How do you get a grip on a small protein whose surface mixes greasy side chains, charges of both signs and polar backbone? Covering the greasy parts pays, but every polar group buried along the way gives up water and needs a new partner. That was the problem posed by the sulfur carrier protein ThiS from Gammaproteobacteria, and the binder was an antibody Fv.

Here was the target: MPKLSLNGEQITLLDLKSLSSLLDDQGYQSQKIAVAINGSFVPRSQYGETMVNDNDEVDVIQAVGGG

And here was the starting design: VH: EVQLQQSGVELVRAGSSVKMSCKASGYTFTDHAMNWVKQRPGQGLEWIGYNNLRRDVITYNEKFKGKTTLTVDKSSNTAYMQLRSLTSEDSAVYFCARSGRRAGALMGDYWGQGTTLTVSS VL: DIQMTQIPSSLSASLGDRVSISCRASQDIDSGVNWYQQKPDGTIKLLIYFTSNLESGVPSRFSGSGSGTDYSLTISNLEQEDIATYFCQQLLSNSRTFGGGTKLEIK

Structure prediction before any mutation:
Amino acid sequence: MPKLSLNGEQITLLDLKSLSSLLDDQGYQSQKIAVAINGSFVPRSQYGETMVNDNDEVDVIQAVGGG
Amino acid sequence: EVQLQQSGVELVRAGSSVKMSCKASGYTFTDHAMNWVKQRPGQGLEWIGYNNLRRDVITYNEKFKGKTTLTVDKSSNTAYMQLRSLTSEDSAVYFCARSGRRAGALMGDYWGQGTTLTVSS
Amino acid sequence: DIQMTQIPSSLSASLGDRVSISCRASQDIDSGVNWYQQKPDGTIKLLIYFTSNLESGVPSRFSGSGSGTDYSLTISNLEQEDIATYFCQQLLSNSRTFGGGTKLEIK
């Protein structure tokens, strides 16, 4: 089972999945966040085609502000 | 408290190599990537690369791949940067900077004080 | 490679002023911009991450905004301690390019 870090906490997945699926499962709304995987920024347009892998470090920031 | 203590001033001859250090304290060293940044006098900042200590993966800015080698000693919580084949273009202040855990702070939530390198002919 | 054009290169203002510093990216960077302050003694601090998020301990008179290719840092109610050089940085590509810097002085 893949294991990855989400904001510094380890989580275990049943299957490998896309970043968008991970974010949905974790309750994030994609227009209100920014994401880095292993220190590299991931644009929102790439969430659906970006796969999260075993030992990945996923960092999610929730955006502040209205705009 | 998070601290990054860098090694002292370096005065070296052109053509030689130099290895500078960045000792981390106040946090779990392997939880955060370590970045390196170059600042030439009167010029902006250039990102050199980082070492992802959890994954043992190094990523370089393409401009610095042939110039730099990034290493760590996890037992002493110390990151190193080696510069080779030094020229006057390498004279600069070099900073280490810790990546934060958040995407927007992934580079440089805490910075070292800088190491000044002067390359003489 | 993504270039960051930072304007102005230097700025002179009075205490209490509101000033803005602009960074333009050579391509859309999807809000992946940080802002840093370098004090005259050379120390560097993160001010703003991901366009508009204020780093812990940074005064609320600092704010960031922008989208696409155009980003700005605004300092309201300028104070003496704000004398510094300010840099933007794009985070989208592995060059992680900084802007050229803006040196802020008090006249």
């Amino acid at each position: 089972m893949p294991k990855l870090s989400l904001n510094g906490e380890q989580i275990t997945l049943l299957d490998l999945k896309s970043l968008s699926s991970l974010l949905d499962d974790q309750g994030y709304q994609s227009q209100k966040i920014a994401v880095a995987i292993n220190g590299s920024f991931v644009p929102r347009s790439q969430y659906g085609e970006t796969m999260v892998n075993d030992n990945d470090e996923v960092d999610v920031i929730q955006a502040v502000g209205g705009g | 408290e998070v601290q990054l203590q860098q090694s002292g001033v370096e005065l070296v001859r052109a053509g030689s190599s130099v290895k500078m250090s960045c000792k981390a304290s106040g946090y779990t060293f392997t939880d955060h990537a370590m970045n390196w940044v170059k600042q030439r006098p009167g010029q902006g900042l250039e990102w050199i690369g980082y070492n992802n200590l959890r994954r043992d993966v190094i990523t370089y800015n393409e401009k610095f791949k042939g110039k730099t080698t990034l290493t760590v000693d996890k037992s002493s919580n110390t990151a190193y940067m080696q510069l080779r084949s030094l020229t006057s273009e390498d004279s600069a202040v070099y900073f280490c900077a810790r990546s934060g855990r958040r995407a927007g702070a992934l580079m440089g939530d805490y910075w070292g004080q800088g190491t000044t390198l002067t390359v003489s002919s | 490679d993504i270039q960051m054009t930072q304007i102005p290169s230097s700025l002179s203002a009075s205490l209490g002023d509101r000033v803005s510093i602009s960074c333009r990216a050579s391509q859309d960077i999807d809000s992946g911009v940080n802002w840093y302050q370098q004090k005259p003694d050379g120390t560097i601090k993160l001010l703003i991450y991901f366009t508009s998020n204020l780093e812990s301990g940074v005064p609320s008179r600092f704010s960031g905004s922008g989208s696409g290719t155009d980003y700005s840092l605004t300092i309201s109610n300028l104070e003496q301690e704000d004398i510094a050089t300010y840099f933007c940085q794009q985070l989208l590509s592995n060059s992680r390019t900084f802007g050229g810097g803006t040196k802020l002085e008090i006249k």

The structures were all models, and computation, not experiment, decided whether a mutation strengthened, weakened or preserved binding. I'll mark the antibody's heavy and light chains H: and L: and leave target residues unprefixed, numbering each chain sequentially rather than by an antibody scheme. A script chose the mutations, applying each set to the running best.

The first variant was L:N94T+L:R96K, both in CDR-L3. The starting design had no dependable placement on the target, so its residues had no contacts to assign. The variant was predicted to perform like the running best. It too was unplaced, and these conservative swaps were dropped.

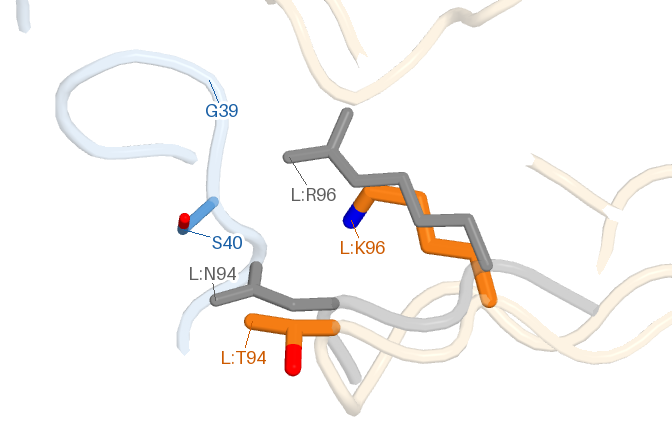
L:R96K and L:N94T near target G39 and S40, with old side chains gray, new ones orange and target residues blue. Here and below, any dashes link polar atoms that lie close in one sampled model; the text follows the consensus of the predictions, so the two can differ.

Next came H:R55G+L:L92D, in CDR-H2 and CDR-L3, again at positions without known partners. The prediction was no change from the running best. L:D92 lay against F41, while H:G55 made no lasting contact. Reaching that aromatic ring was apparently not enough, and the start stayed in place.

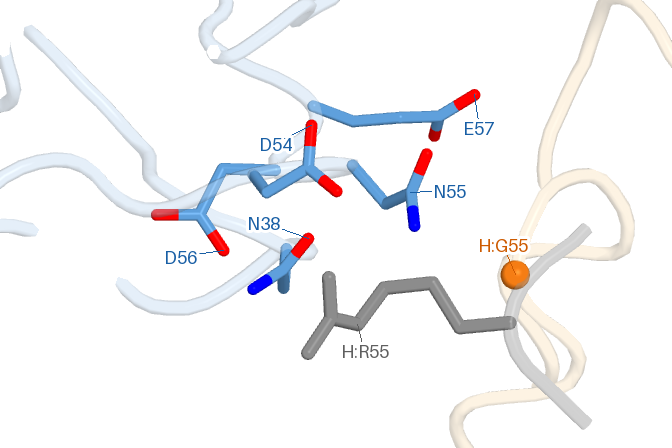
H:R55G beside target N38, N55, D56 and E57.

H:R54V+L:L92I put branched hydrophobic side chains into the same two unplaced loops. The pair was predicted to disfavor binding. The model still found no settled arrangement, so contacts could not tell us why.

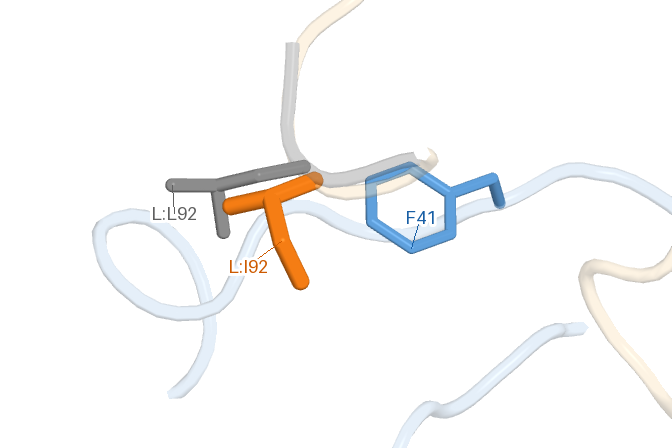
L:L92I near target F41, with the old binder laid onto the new pose.

H:A103Y+H:L106H+L:G32R brought two rings into CDR-H3 and a long cation into CDR-L1, where no contacts were yet defined. This variant was computed to underperform the running best. Added bulk may have been a problem, but with no reliable complex that was only a guess.

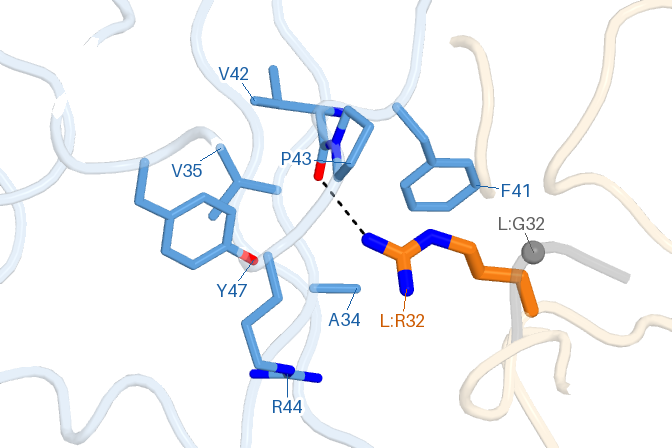
L:G32R near target A34, F41, P43 and R44.

H:Y50D+L:G32S replaced a CDR-H2 tyrosine with an acid and the CDR-L1 glycine with serine, neither having an established partner. The model called it a regression. The binder's position stayed uncertain, leaving the loss unexplained.

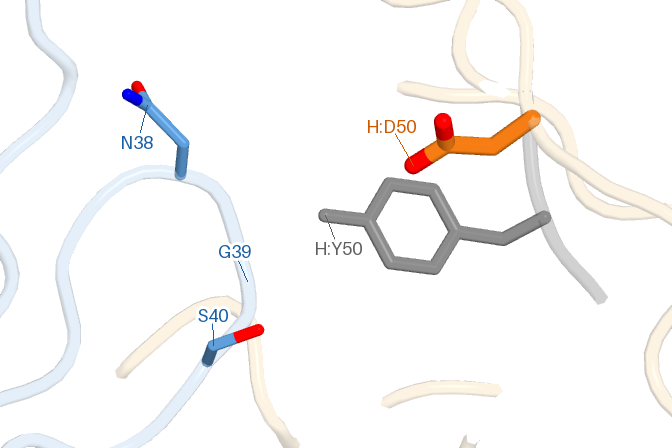
H:Y50D beside target N38, G39 and S40.

L:S31D+L:G32A changed two neighbors in CDR-L1, still without contacts to go on. Together they were predicted to favor binding, and this became the running best. Now the antibody had a defined seat: L:D31 formed salt bridges with K32 and R44, and L:A32 rested against F41. I'd infer that the acid located the loop between two positive charges while the methyl group covered part of the ring. That would fit the poorer variants with bulky arginine or polar serine at L:32, though neither mutation was tested alone.

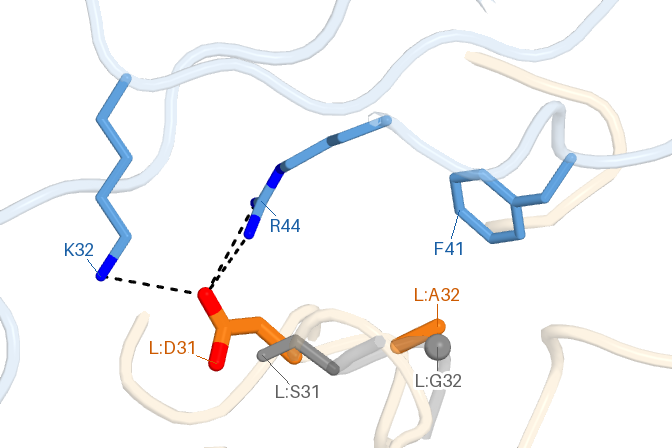
L:S31D and L:G32A with target K32, F41 and R44.

On that background came H:R55H+L:D30S. H:R55 had lain against N38, hydrogen bonding to it and to the N55 backbone, while L:D30 had touched R44 and bonded to its backbone. The variant was predicted to fall short of the running best. H:H55 bonded to E57 instead; L:S30 kept the backbone bond but lost the packing, and L:L92 picked up F41. Histidine probably lacked arginine's reach, and serine removed a negative charge beside a positive patch.

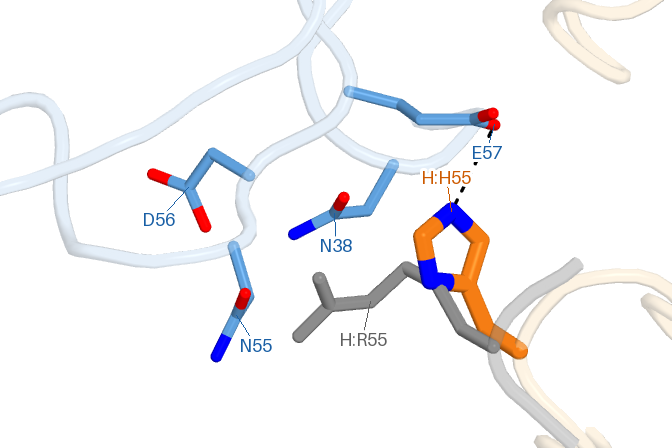
H:R55H with target N38, N55, D56 and E57.

H:R54E+H:R55Q+L:L92S altered three contacting residues. H:R54 had formed a salt bridge with E57, H:R55 had held N38 and N55, and L:L92 had touched P43. The computed result was a step down. The complex lost its defined arrangement altogether. Putting glutamate opposite E57 plausibly turned attraction into repulsion, although the other two mutations could also have contributed.

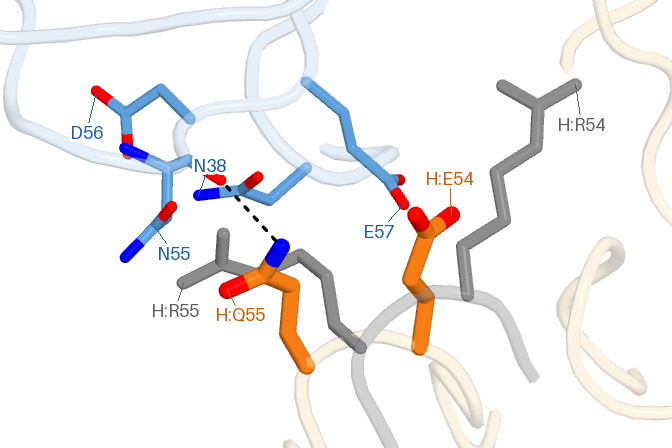
H:R54E and H:R55Q near target N38, N55, D56 and E57.

H:A103L+L:D30W enlarged the alanine that touched I61 and the aspartate that met R44. These mutations were predicted to work against binding. H:L103 still touched I61, and L:W30 spread across P43, R44 and S45, but the bond to the R44 backbone was gone. L:D31 also lost its salt bridge to R44, and L:F50 traded F41 for I33. The extra hydrophobic surface seemingly came at the expense of better-matched polar contacts.

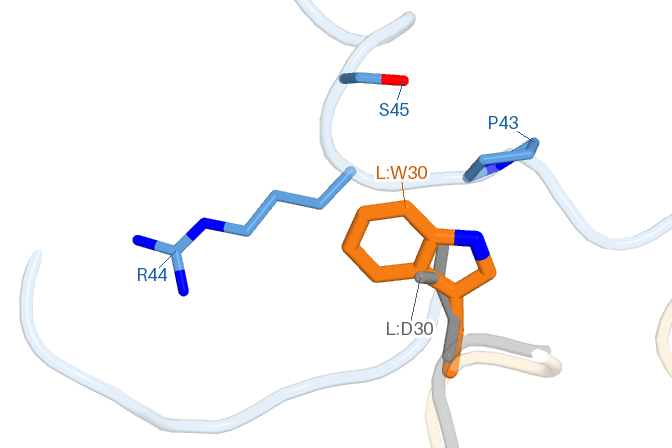
L:D30W against target P43, R44 and S45.

Then we had H:Y50R+L:F50L. H:Y50 had leaned on G39 and bonded to the backbones of N38 and G39; L:F50, in CDR-L2, had covered A34, F41 and I61. In the model, the variant performed much like the running best, which was retained. H:R50 kept only the contact with G39, and L:L50 kept F41 and I61. Elsewhere, L:D30 gained a salt bridge with R44 as L:D31 lost one with K32, so gains and losses may have roughly cancelled.

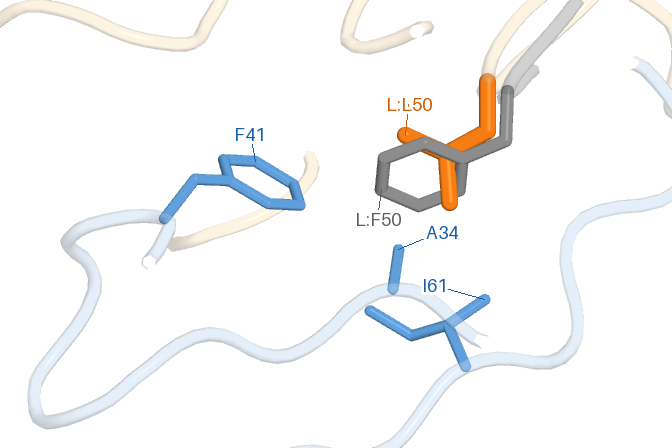
L:F50L against target A34, F41 and I61.

H:G108M+L:L92Y changed a CDR-H3 glycine with no lasting target contact and the leucine that touched P43. The prediction was an improvement, and both mutations were carried forward. L:Y92 spanned F41 and P43, and L:D30 gained contact with F41 and a salt bridge to R44, although L:L91 left F41 and L:S52 lost its bond to the V64 backbone. A broad ring plausibly suited this phenylalanine and proline surface better than the aspartate, isoleucine or serine tried earlier. H:M108 still made no steady contact, but an indirect effect could not be excluded.

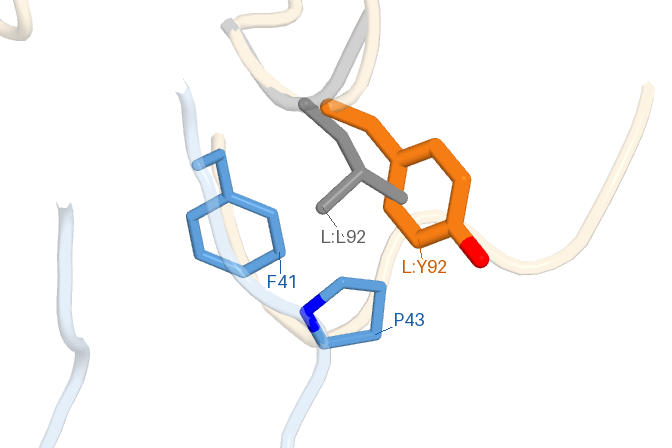
L:L92Y against target F41 and P43.

H:R102Y+H:A103G+H:G104R rewrote three consecutive residues of CDR-H3. H:R102 had only grazed N7, D59 and V60, H:A103 had touched I61, and H:G104 had brushed D59. The trio was predicted to favor binding and became the running best. H:Y102 lay against N7 and G8, all three new residues hydrogen bonded to D59 through their backbones, and H:G103 bonded to N7 as well. Salt bridges also appeared from H:R101 to E57 and from H:R55 to D56. Glycine may have let the loop settle close to the strand carrying D59, consistent with the poorer variants bearing tyrosine or leucine at H:103, but the credit belonged to the set.

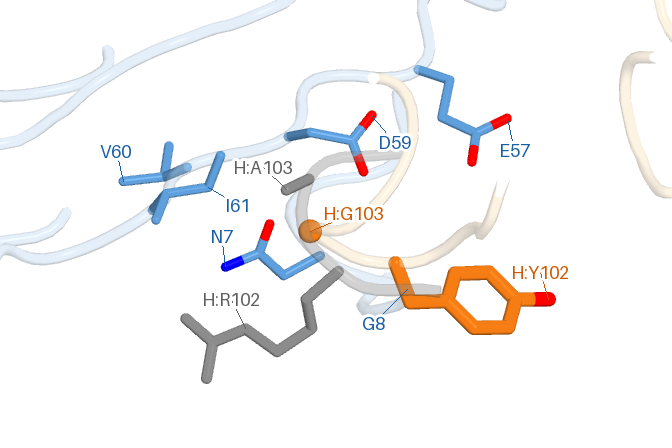
H:R102Y and H:A103G with target N7, G8, D59 and I61.

H:L106V+L:F50L shrank two hydrophobic residues. H:L106 had sat against A36 and F41, and L:F50 against A34 and I61. This variant was computed to underperform the running best. H:V106 only skimmed A36 and G39, while L:L50 reached A34, F41 and I61. H:R104 lost its backbone bond to D59, and H:M107 left I61. Since L:F50L had appeared earlier in a neutral variant, I'd suspect the valine, probably too short to support the loop.

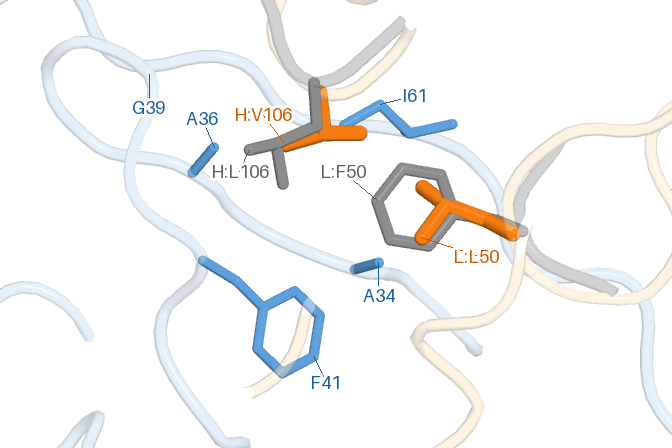
H:L106V and L:F50L with target A34, A36, F41 and I61.

H:R55K+H:L106N replaced the arginine that engaged N38, N55 and D56 and the leucine on A36 and F41. The model reported a regression. H:K55 kept the bond to the N55 backbone and touched E57, but lost N38 and D56, suggesting that charge alone could not replace arginine's forked hydrogen-bonding group. Polar H:N106 hardly met the hydrophobic patch. The same H:R104 and H:M107 contacts disappeared again, along with the H:R101 salt bridge.

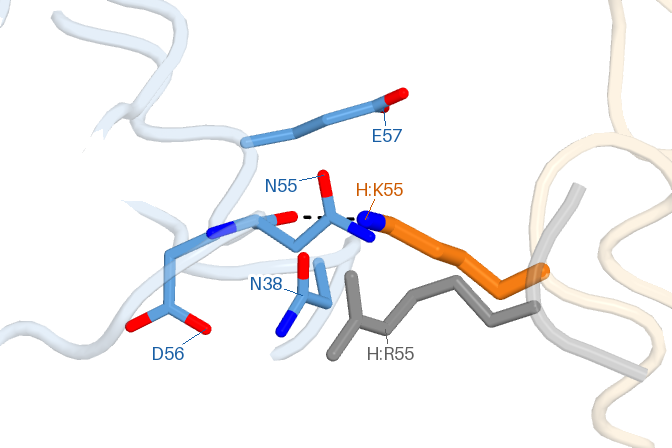
H:R55K with target N38, N55, D56 and E57.

H:L106I+L:D30K swapped that leucine on A36 and F41 for its isomer and reversed the charge of the aspartate that touched F41 and bonded to R44. The pair was predicted to disfavor binding strongly. No dependable complex remained. Lysine probably repelled R44, and isoleucine, branched near the backbone like valine, may have fitted poorly; the two effects could not be separated.

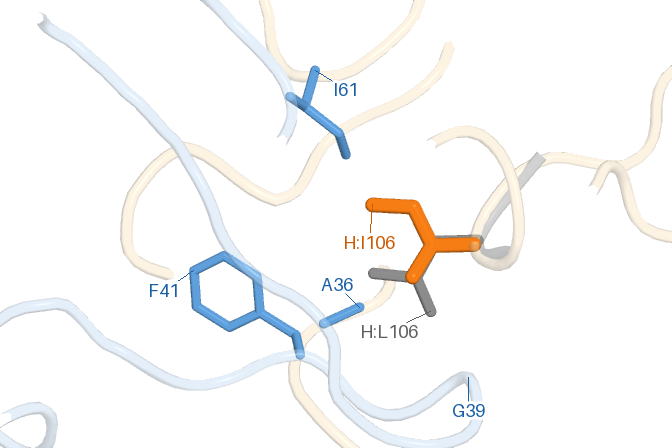
H:L106I near target A36, G39, F41 and I61.

The best design overall therefore carried L:S31D+L:G32A, H:G108M+L:L92Y and H:R102Y+H:A103G+H:G104R. It was predicted to bind far better than the start, with a confidently modelled interface.

Its sequence was: VH: EVQLQQSGVELVRAGSSVKMSCKASGYTFTDHAMNWVKQRPGQGLEWIGYNNLRRDVITYNEKFKGKTTLTVDKSSNTAYMQLRSLTSEDSAVYFCARSGRYGRALMMDYWGQGTTLTVSS VL: DIQMTQIPSSLSASLGDRVSISCRASQDIDDAVNWYQQKPDGTIKLLIYFTSNLESGVPSRFSGSGSGTDYSLTISNLEQEDIATYFCQQLYSNSRTFGGGTKLEIK

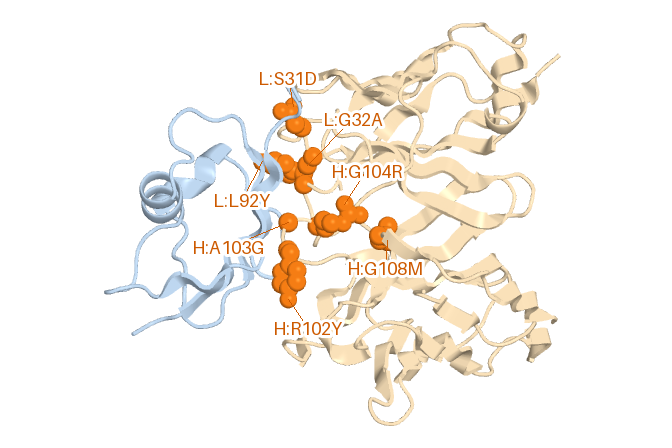
The whole final complex, with the target pale blue, the binder pale orange and side chains that differ from the start as orange spheres.

So what did this target want? Remembering that mutations always came in groups, the predictions favored a hydrophobic center over A34, A36, F41, P43 and I61: leucine at H:106, a small alanine at L:32, tyrosine at L:92, and support from H:M107, L:Y49 and L:F50, where leucine was tolerated in one setting. They favored matched charges on either side, with aspartates at L:30 and L:31 facing the K32 and R44 patch, and arginines at H:54, H:55 and H:101 facing D56 and E57. They also favored a CDR-H3 whose backbone could reach N7 and D59, with tyrosine, glycine and arginine at H:102 to H:104, while H:Y50 and L:R96 bonded to the target backbone around G39.

What the predictions argued against was reversing those charges, giving up the arginine at H:55 once it was engaged, adding bulk at H:103, L:30 or L:32, and putting anything shorter, polar or differently branched at H:106.